Researcher: A glutamate sits among nonpolar side chains on a helix of our target, a DUF2007 domain-containing protein from Bacillota, and the binder is a nanobody that faces it.

The target sequence is MNCPECDSNLYDVNHPCPKCGLDLSRSAWVVIATITPPEDAVLESLIQSFGIPVRLIHSVGSVLGLAIGPLGEVKIAVPEQYAARVRQLLAAEAEERS

The starting nanobody is QVQLQESGGGLVQPGGSLRLSCAASGSGLSLNFMGWYRQTPGNQRELVATIIGRRHTKYADSLKGRFTISRENAENTVYLQMNSLKPEDTAIYYCKYSEIYIDEGYPYYWGQGTQVTVSS

Modelled complex:
Amino acid sequence: MNCPECDSNLYDVNHPCPKCGLDLSRSAWVVIATITPPEDAVLESLIQSFGIPVRLIHSVGSVLGLAIGPLGEVKIAVPEQYAARVRQLLAAEAEERS
Amino acid sequence: QVQLQESGGGLVQPGGSLRLSCAASGSGLSLNFMGWYRQTPGNQRELVATIIGRRHTKYADSLKGRFTISRENAENTVYLQMNSLKPEDTAIYYCKYSEIYIDEGYPYYWGQGTQVTVSS
Repeated sequence: MNCPECDSNLYDVNHPCPKCGLDLSRSAWVVIATITPPEDAVLESLIQSFGIPVRLIHSVGSVLGLAIGPLGEVKIAVPEQYAARVRQLLAAEAEERS
Repeated sequence: QVQLQESGGGLVQPGGSLRLSCAASGSGLSLNFMGWYRQTPGNQRELVATIIGRRHTKYADSLKGRFTISRENAENTVYLQMNSLKPEDTAIYYCKYSEIYIDEGYPYYWGQGTQVTVSS
């Protein structure tokens, strides 16, 4: 994955960027999308292909093994430092500059 | 208030091909999923294929490369090319349109369904 400040390669979110020192281990994670399965896995894969870490936040109803909300809405979250970049990259994907 | 218009279903012999299309109207240019699901009597709808943007796709594992989803830029239209059709592919095929949201639920929409029947 890539550092959002200097674009250096990162081990993971638990290690500071070796070039600029950015520490993602304490970042707030912000929701950038709400979607349902199986589209959540597809969107996760797309965002990861940009070199951006992703978390899926499932609805609470799964605690009882029951269907939840409008059938298991999933929130897609990224570290706050990536939020603007993710929105920009997804907007570019929608426009398809060919 | 997205409206979906599906077409291309019908009766075909085993080994044949069909191309389904689904045109979405009433939505903006936001990033969205469009995809195809299918349903047989007594079963839940299952994924066939979905696409976000123009190239990021996912297929049901059971299709073994027989189906291809593609998308038209200017028309907000998605296509499902179905080759080497088998009787097991007989189902109602539904188009789904989903927008991506931040903190607010945007609706997803289903088409009316189009019947695909594979029979000799």

What surrounds that glutamate?

Modeller: Every structure and outcome here comes from a model's prediction, and none from an experiment. With each chain numbered sequentially, rather than by an antibody scheme, the glutamate is target E39. It forms a salt bridge with binder K96 and a hydrogen bond with binder Y37. Nearby lie target I35, P38, V42, L43 and L46, and another helix contributes L90 and E93. Each variant is compared with the parent sequence, the best design up to that point.

Researcher: Binder F33, in CDR1, lies against target I35, E39, V42 and L43. What does F33T do?

Modeller: Predicted affinity falls, and the parent sequence stays. The threonine cannot be placed with confidence, so any explanation is tentative, but a small polar side chain may cover this largely nonpolar patch poorly.

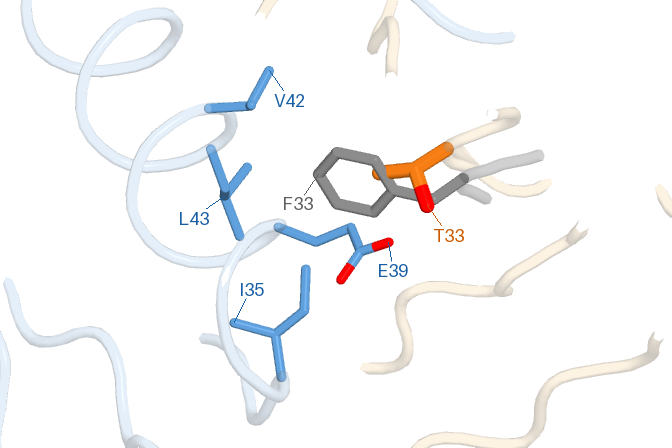
F33T is shown beside target I35, E39, V42 and L43, with the old side chain gray, the new one orange and the target's residues blue. Only one of the repeated predictions is pictured each time, with dashes for its possible hydrogen bonds; only those that persist from model to model count as bonds in the text.

Researcher: In CDR2, H56 hydrogen-bonds to the backbone of target V42 and L46 and rests against S45 and L46. What about H56Q?

Modeller: The mutation is predicted to be neutral and is not kept. Glutamine retains only the contact with L46, and binder I52 loses its own contact there. Those histidine hydrogen bonds seem dispensable in this parent sequence.

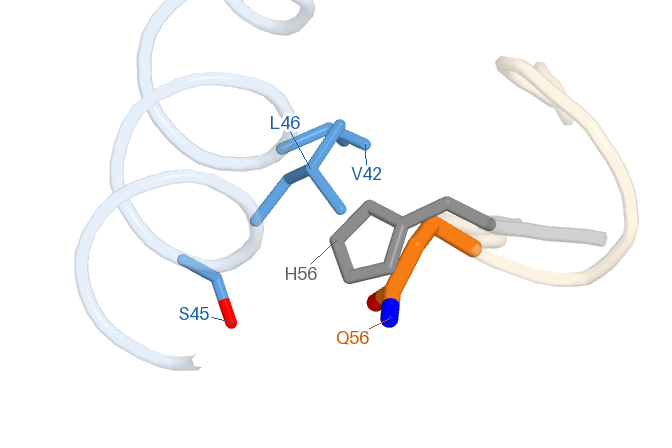
H56Q is shown with target V42, S45 and L46.

Researcher: Suppose G53S in CDR2 is paired with S98L in CDR3. The glycine only grazes target E93, and the serine grazes target E39.

Modeller: Predicted affinity rises, and both mutations enter the parent sequence. Binder L98 lies against target I35 and E39, while S53 just brushes E93 and R97. Binder I52 gains target V42, K58 gains P38, and I102 trades I32 for L90. Leucine plausibly buries nonpolar surface that serine leaves open, though neither mutation can be credited alone.

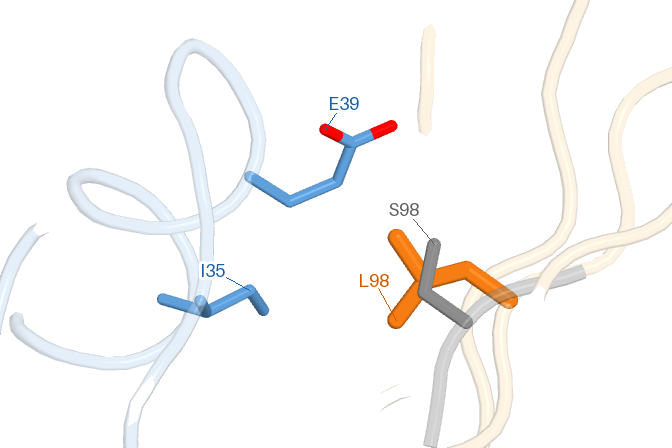
S98L in the binder is shown with target I35 and E39.

Researcher: L29 in CDR1 touches the target's terminal residue, S98. What happens with L29G?

Modeller: Predicted affinity holds steady, so leucine stays. Glycine makes only a glancing contact with target A94. Since a whole side chain can go, this contact probably contributes little.

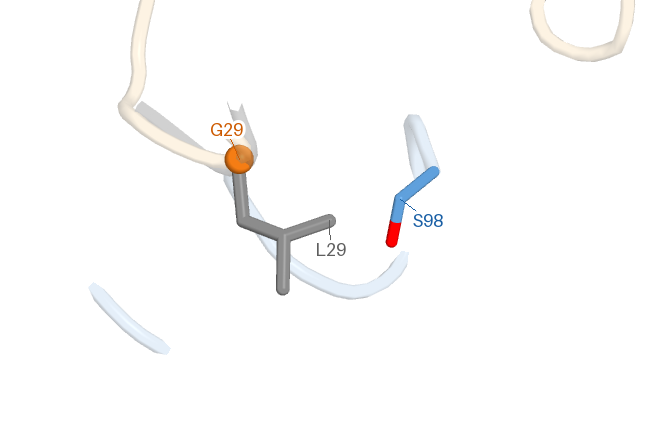
L29G is shown with target S98.

Researcher: Nearby, binder L31 sits against target L90 and E93. How does L31M fare?

Modeller: It is computed to be unfavorable and is dropped. Methionine keeps L90 but loses E93. Both side chains are hydrophobic, so shape may be the difference, with branched leucine fitting this helix better than a flexible, unbranched chain.

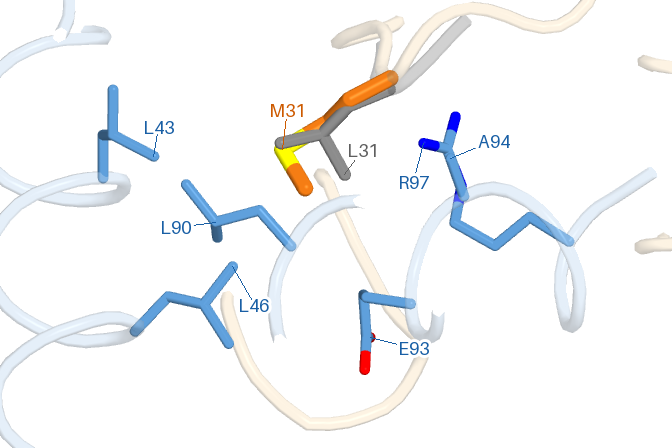
L31M is shown with target L43, L46, L90, E93, A94 and R97.

Researcher: Binder S53 is only lightly in touch with target E93 and R97. What is the effect of S53H?

Modeller: The predicted effect is negative, and serine remains. Histidine hydrogen-bonds to both the side chain and backbone of E93 and lies against E93 and R97, while binder H56 loses its packing with target S45. The added contacts don't explain the result, although the ring might nudge CDR2 out of position.

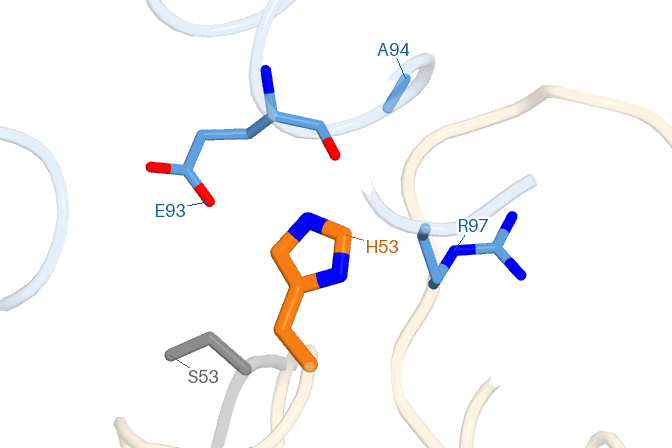
S53H is shown with target E93, A94 and R97.

Researcher: What about S30I in CDR1 together with T50S in CDR2? The serine skims target A94, and the threonine skims E39 and V42.

Modeller: The pair is predicted to be deleterious and is set aside. The backbone of binder I30 hydrogen-bonds to target R97, and S50 stays faintly in contact with E39 alone. Losing threonine's methyl group near V42 could matter, but the two effects cannot be separated.

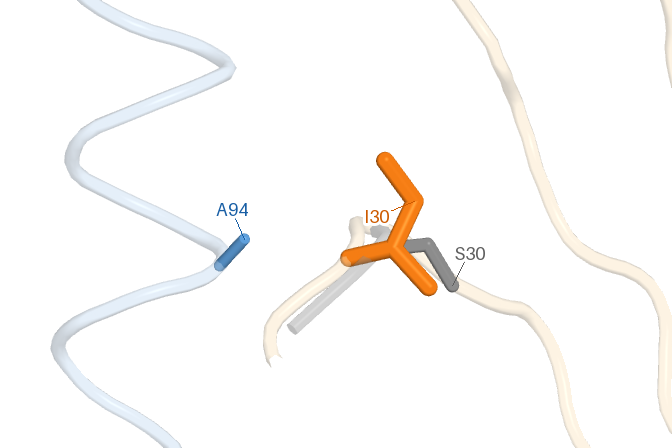
S30I is shown with target A94.

Researcher: Another variant combines S30A with Y106W. S30 has that faint contact with target A94, while Y106, in CDR3, covers target T34, I35, T36 and E73 and hydrogen-bonds to E73.

Modeller: Predicted affinity decreases, so neither is kept. Tryptophan shifts onto target A33, T34 and I35, bonding to the T34 backbone and leaving T36 and E73. The backbone of binder A30 bonds to target R97, S53 gains a bond to E93, and I100 loses I35. The larger ring may disturb CDR3, though both this variant and the previous one also remove S30.

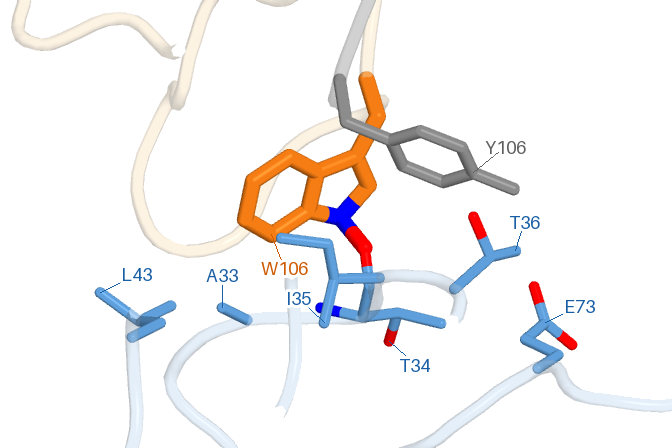
Y106W is shown with target A33, T34, I35, T36, L43 and E73.

Researcher: P107 in CDR3 makes no lasting contact with the target. Does P107N matter?

Modeller: It is computed to be favorable and joins the parent sequence. Asparagine makes no lasting contact either, but binder D103 now meets target R87, while I100 loses L43. The effect is presumably indirect: proline restricts the backbone, and replacing it may let the loop settle differently.

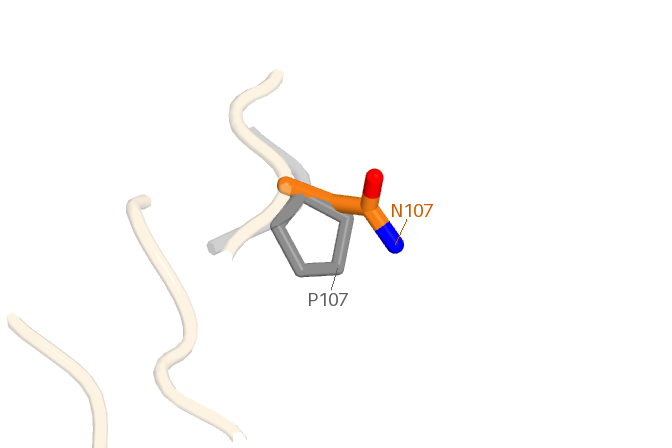
P107N is shown, with no target residue near enough to draw.

Researcher: How about L29R with S53K? The leucine touches target S98, and the serine is at the fringe of target E93.

Modeller: Together they are predicted to be neutral, leaving the parent sequence unchanged. Arginine brushes target E95 and S98, and lysine lies along R97. Neither forms a salt bridge with the nearby glutamates, which may be why the added positive charge brings nothing.

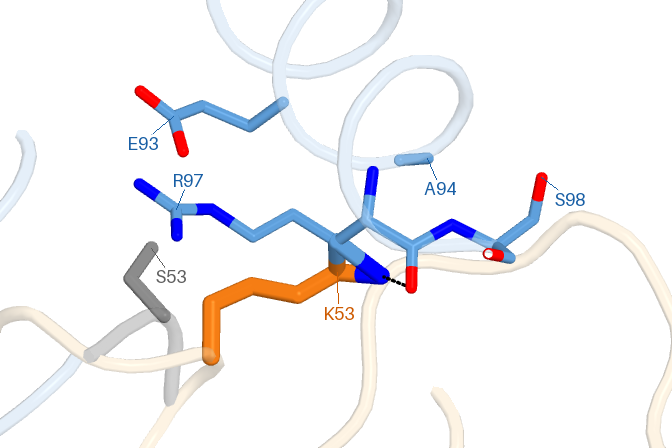
S53K is shown with target E93, A94, R97 and S98.

Researcher: Back at binder F33, which spans target I35, E39, V42 and L43, what does F33I do?

Modeller: Predicted affinity increases, and isoleucine is carried forward. It touches only E39 and V42, but binder I52 now reaches target L43, H56 hydrogen-bonds to S45, and K96 sits more snugly against E39, although K58 loses V42. A compact hydrophobic side chain may let its neighbors approach. Threonine, also branched, is predicted to be deleterious here, so enough nonpolar bulk seems necessary too.

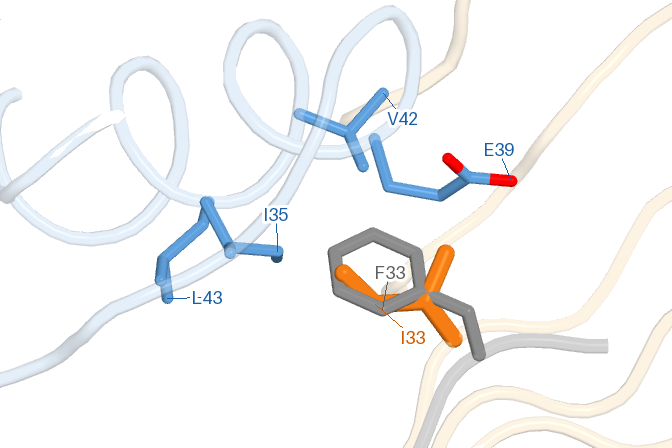
F33I is shown with target I35, E39, V42 and L43.

Researcher: Consider T50D with S53H. T50 lightly touches target P38, E39 and V42, and S53 does the same with L46, E93 and R97.

Modeller: This variant is computed to be unfavorable and is discarded. Aspartate contacts V42 but brings its negative charge close to target E39, while histidine again bonds to E93. Binder N32 and I52 lose their backbone hydrogen bonds to target R97, and K58 loses P38. Repulsion is plausible, but S53H alone already lowers predicted affinity, so the aspartate's share is uncertain.

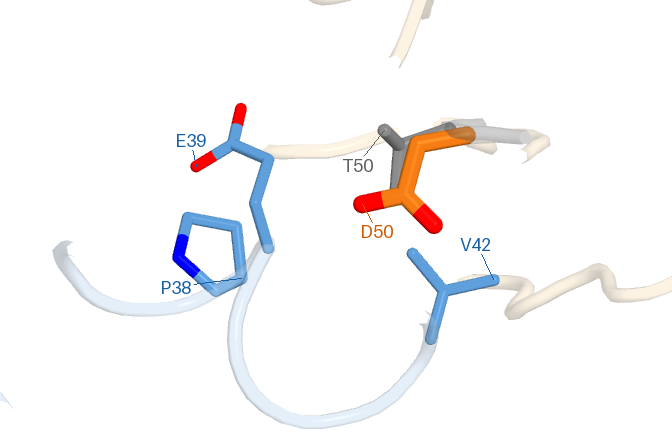
T50D is shown with target P38, E39 and V42.

Researcher: Binder L29 still rests on target S98. What comes of L29V?

Modeller: The predicted effect is negligible, and leucine is retained. Valine touches target A94, E95 and S98. Alongside the glycine and arginine variants, this suggests that the edge of the site tolerates very different side chains.

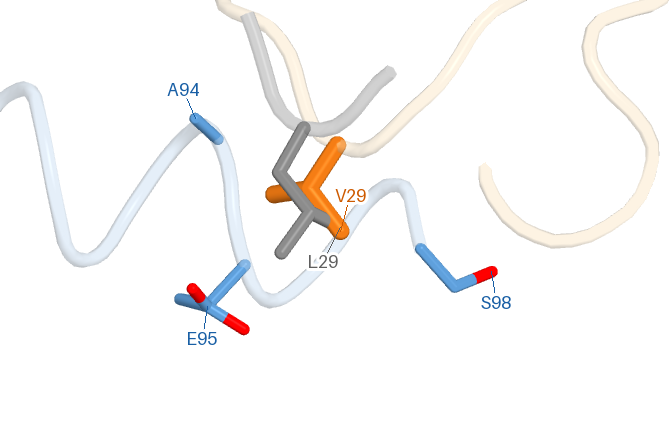
L29V is shown with target A94, E95 and S98.

Researcher: What if H56D comes with L98R? H56 now hydrogen-bonds to target S45 and S49 and lies against S45 and L46, and binder L98 contacts target I35 and E39.

Modeller: Predicted affinity falls sharply, and both are rejected. Aspartate keeps only a hydrogen bond to S45. Arginine preserves leucine's contacts and adds a bond to target T36 and a salt bridge with E39, while binder I100 loses L43. Burying charge next to I35 may cost more than the bridge repays, especially with binder K96 already paired to E39. Losing the packing at target L46, which glutamine preserves, could also contribute.

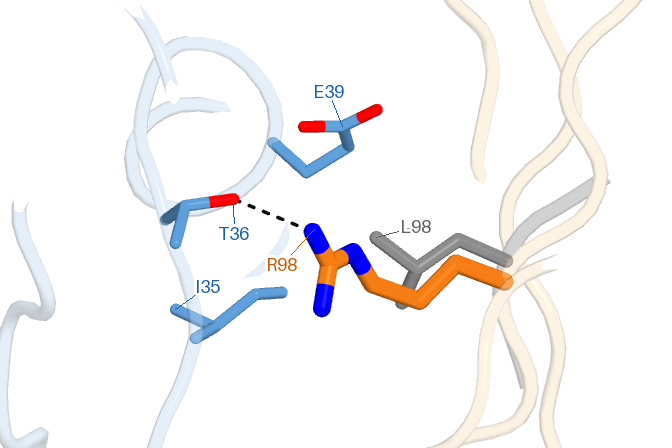
L98R is shown with target I35, T36 and E39.

Researcher: And I33F with K58L? I33 contacts target E39 and V42, and K58, in CDR2, contacts P38.

Modeller: The predicted effect is negative, so the parent sequence stands. Phenylalanine regains I35 and L43, and leucine contacts V42 instead of P38. Binder I52 loses target L43, and both N32 and I52 lose their backbone bonds to R97. That fits the idea that the ring holds its neighbors back, although K58L may share responsibility.

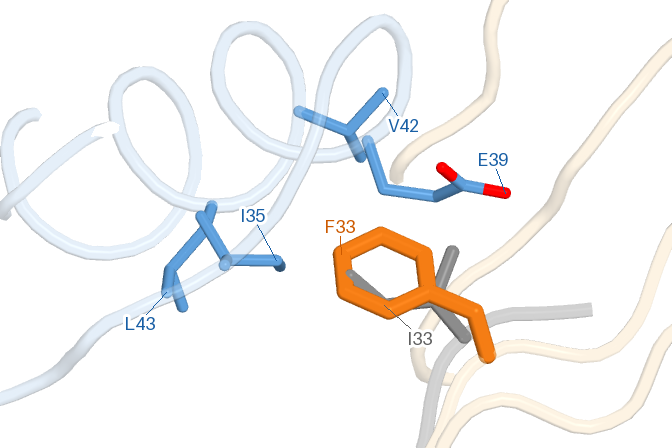
I33F is shown with target I35, E39, V42 and L43.

Researcher: Binder Y106 covers target T34, I35, T36 and E73, with a hydrogen bond to E73. What does Y106F do?

Modeller: Predicted affinity is about the same, and tyrosine stays. Phenylalanine covers the same residues without the hydrogen bond, which suggests that the ring's fit matters more than the hydroxyl.

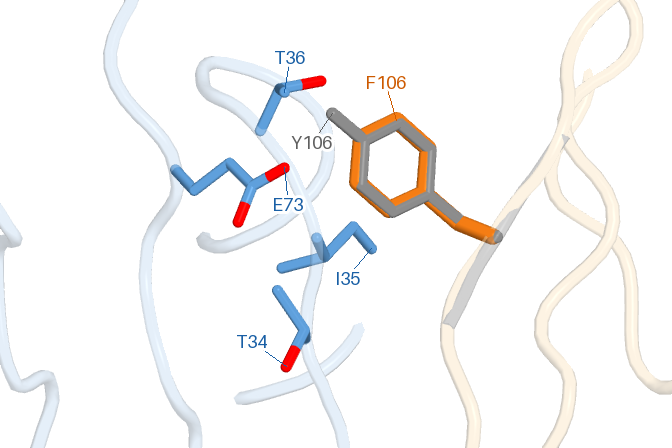
Y106F is shown with target T34, I35, T36 and E73.

Researcher: Which design is best overall?

Modeller: The one carrying F33I, G53S, S98L and P107N. Its predicted affinity is far higher than that of the starting nanobody, though the modelled interface is only moderately confident.

Its sequence is QVQLQESGGGLVQPGGSLRLSCAASGSGLSLNIMGWYRQTPGNQRELVATIISRRHTKYADSLKGRFTISRENAENTVYLQMNSLKPEDTAIYYCKYLEIYIDEGYNYYWGQGTQVTVSS

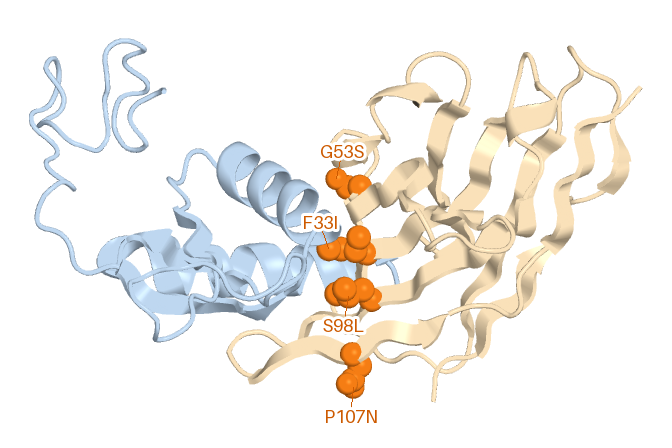
The final complex is shown with the target pale blue, the binder pale orange and the side chains that differ from the start as orange spheres.

Researcher: So what does this target want from a binder?

Modeller: The predictions favor well-fitted hydrophobic side chains around target E39: isoleucine at binder 33 against V42, and leucine at 98 against I35, though the latter appears only in a pair. They also favor leucine at 31 against target L90, a tyrosine or phenylalanine ring at 106, and asparagine over proline at 107. Binder 29 is permissive, and 56 accepts histidine or, in the starting design, glutamine.

In the final model, binder Y37 and K96 satisfy target E39, I52 and I100 cover nonpolar surface around L43, and I102 and D103 meet R87. None of these binder residues is mutated, so their importance is inferred from contacts alone.

The predictions argue against threonine at binder 33, methionine at 31 and histidine at 53. Less certainly, because the mutations come in pairs, they discourage aspartate at 50 or 56, arginine at 98 and tryptophan at 106. On this surface, they favor a close nonpolar fit over extra hydrogen bonds or charges.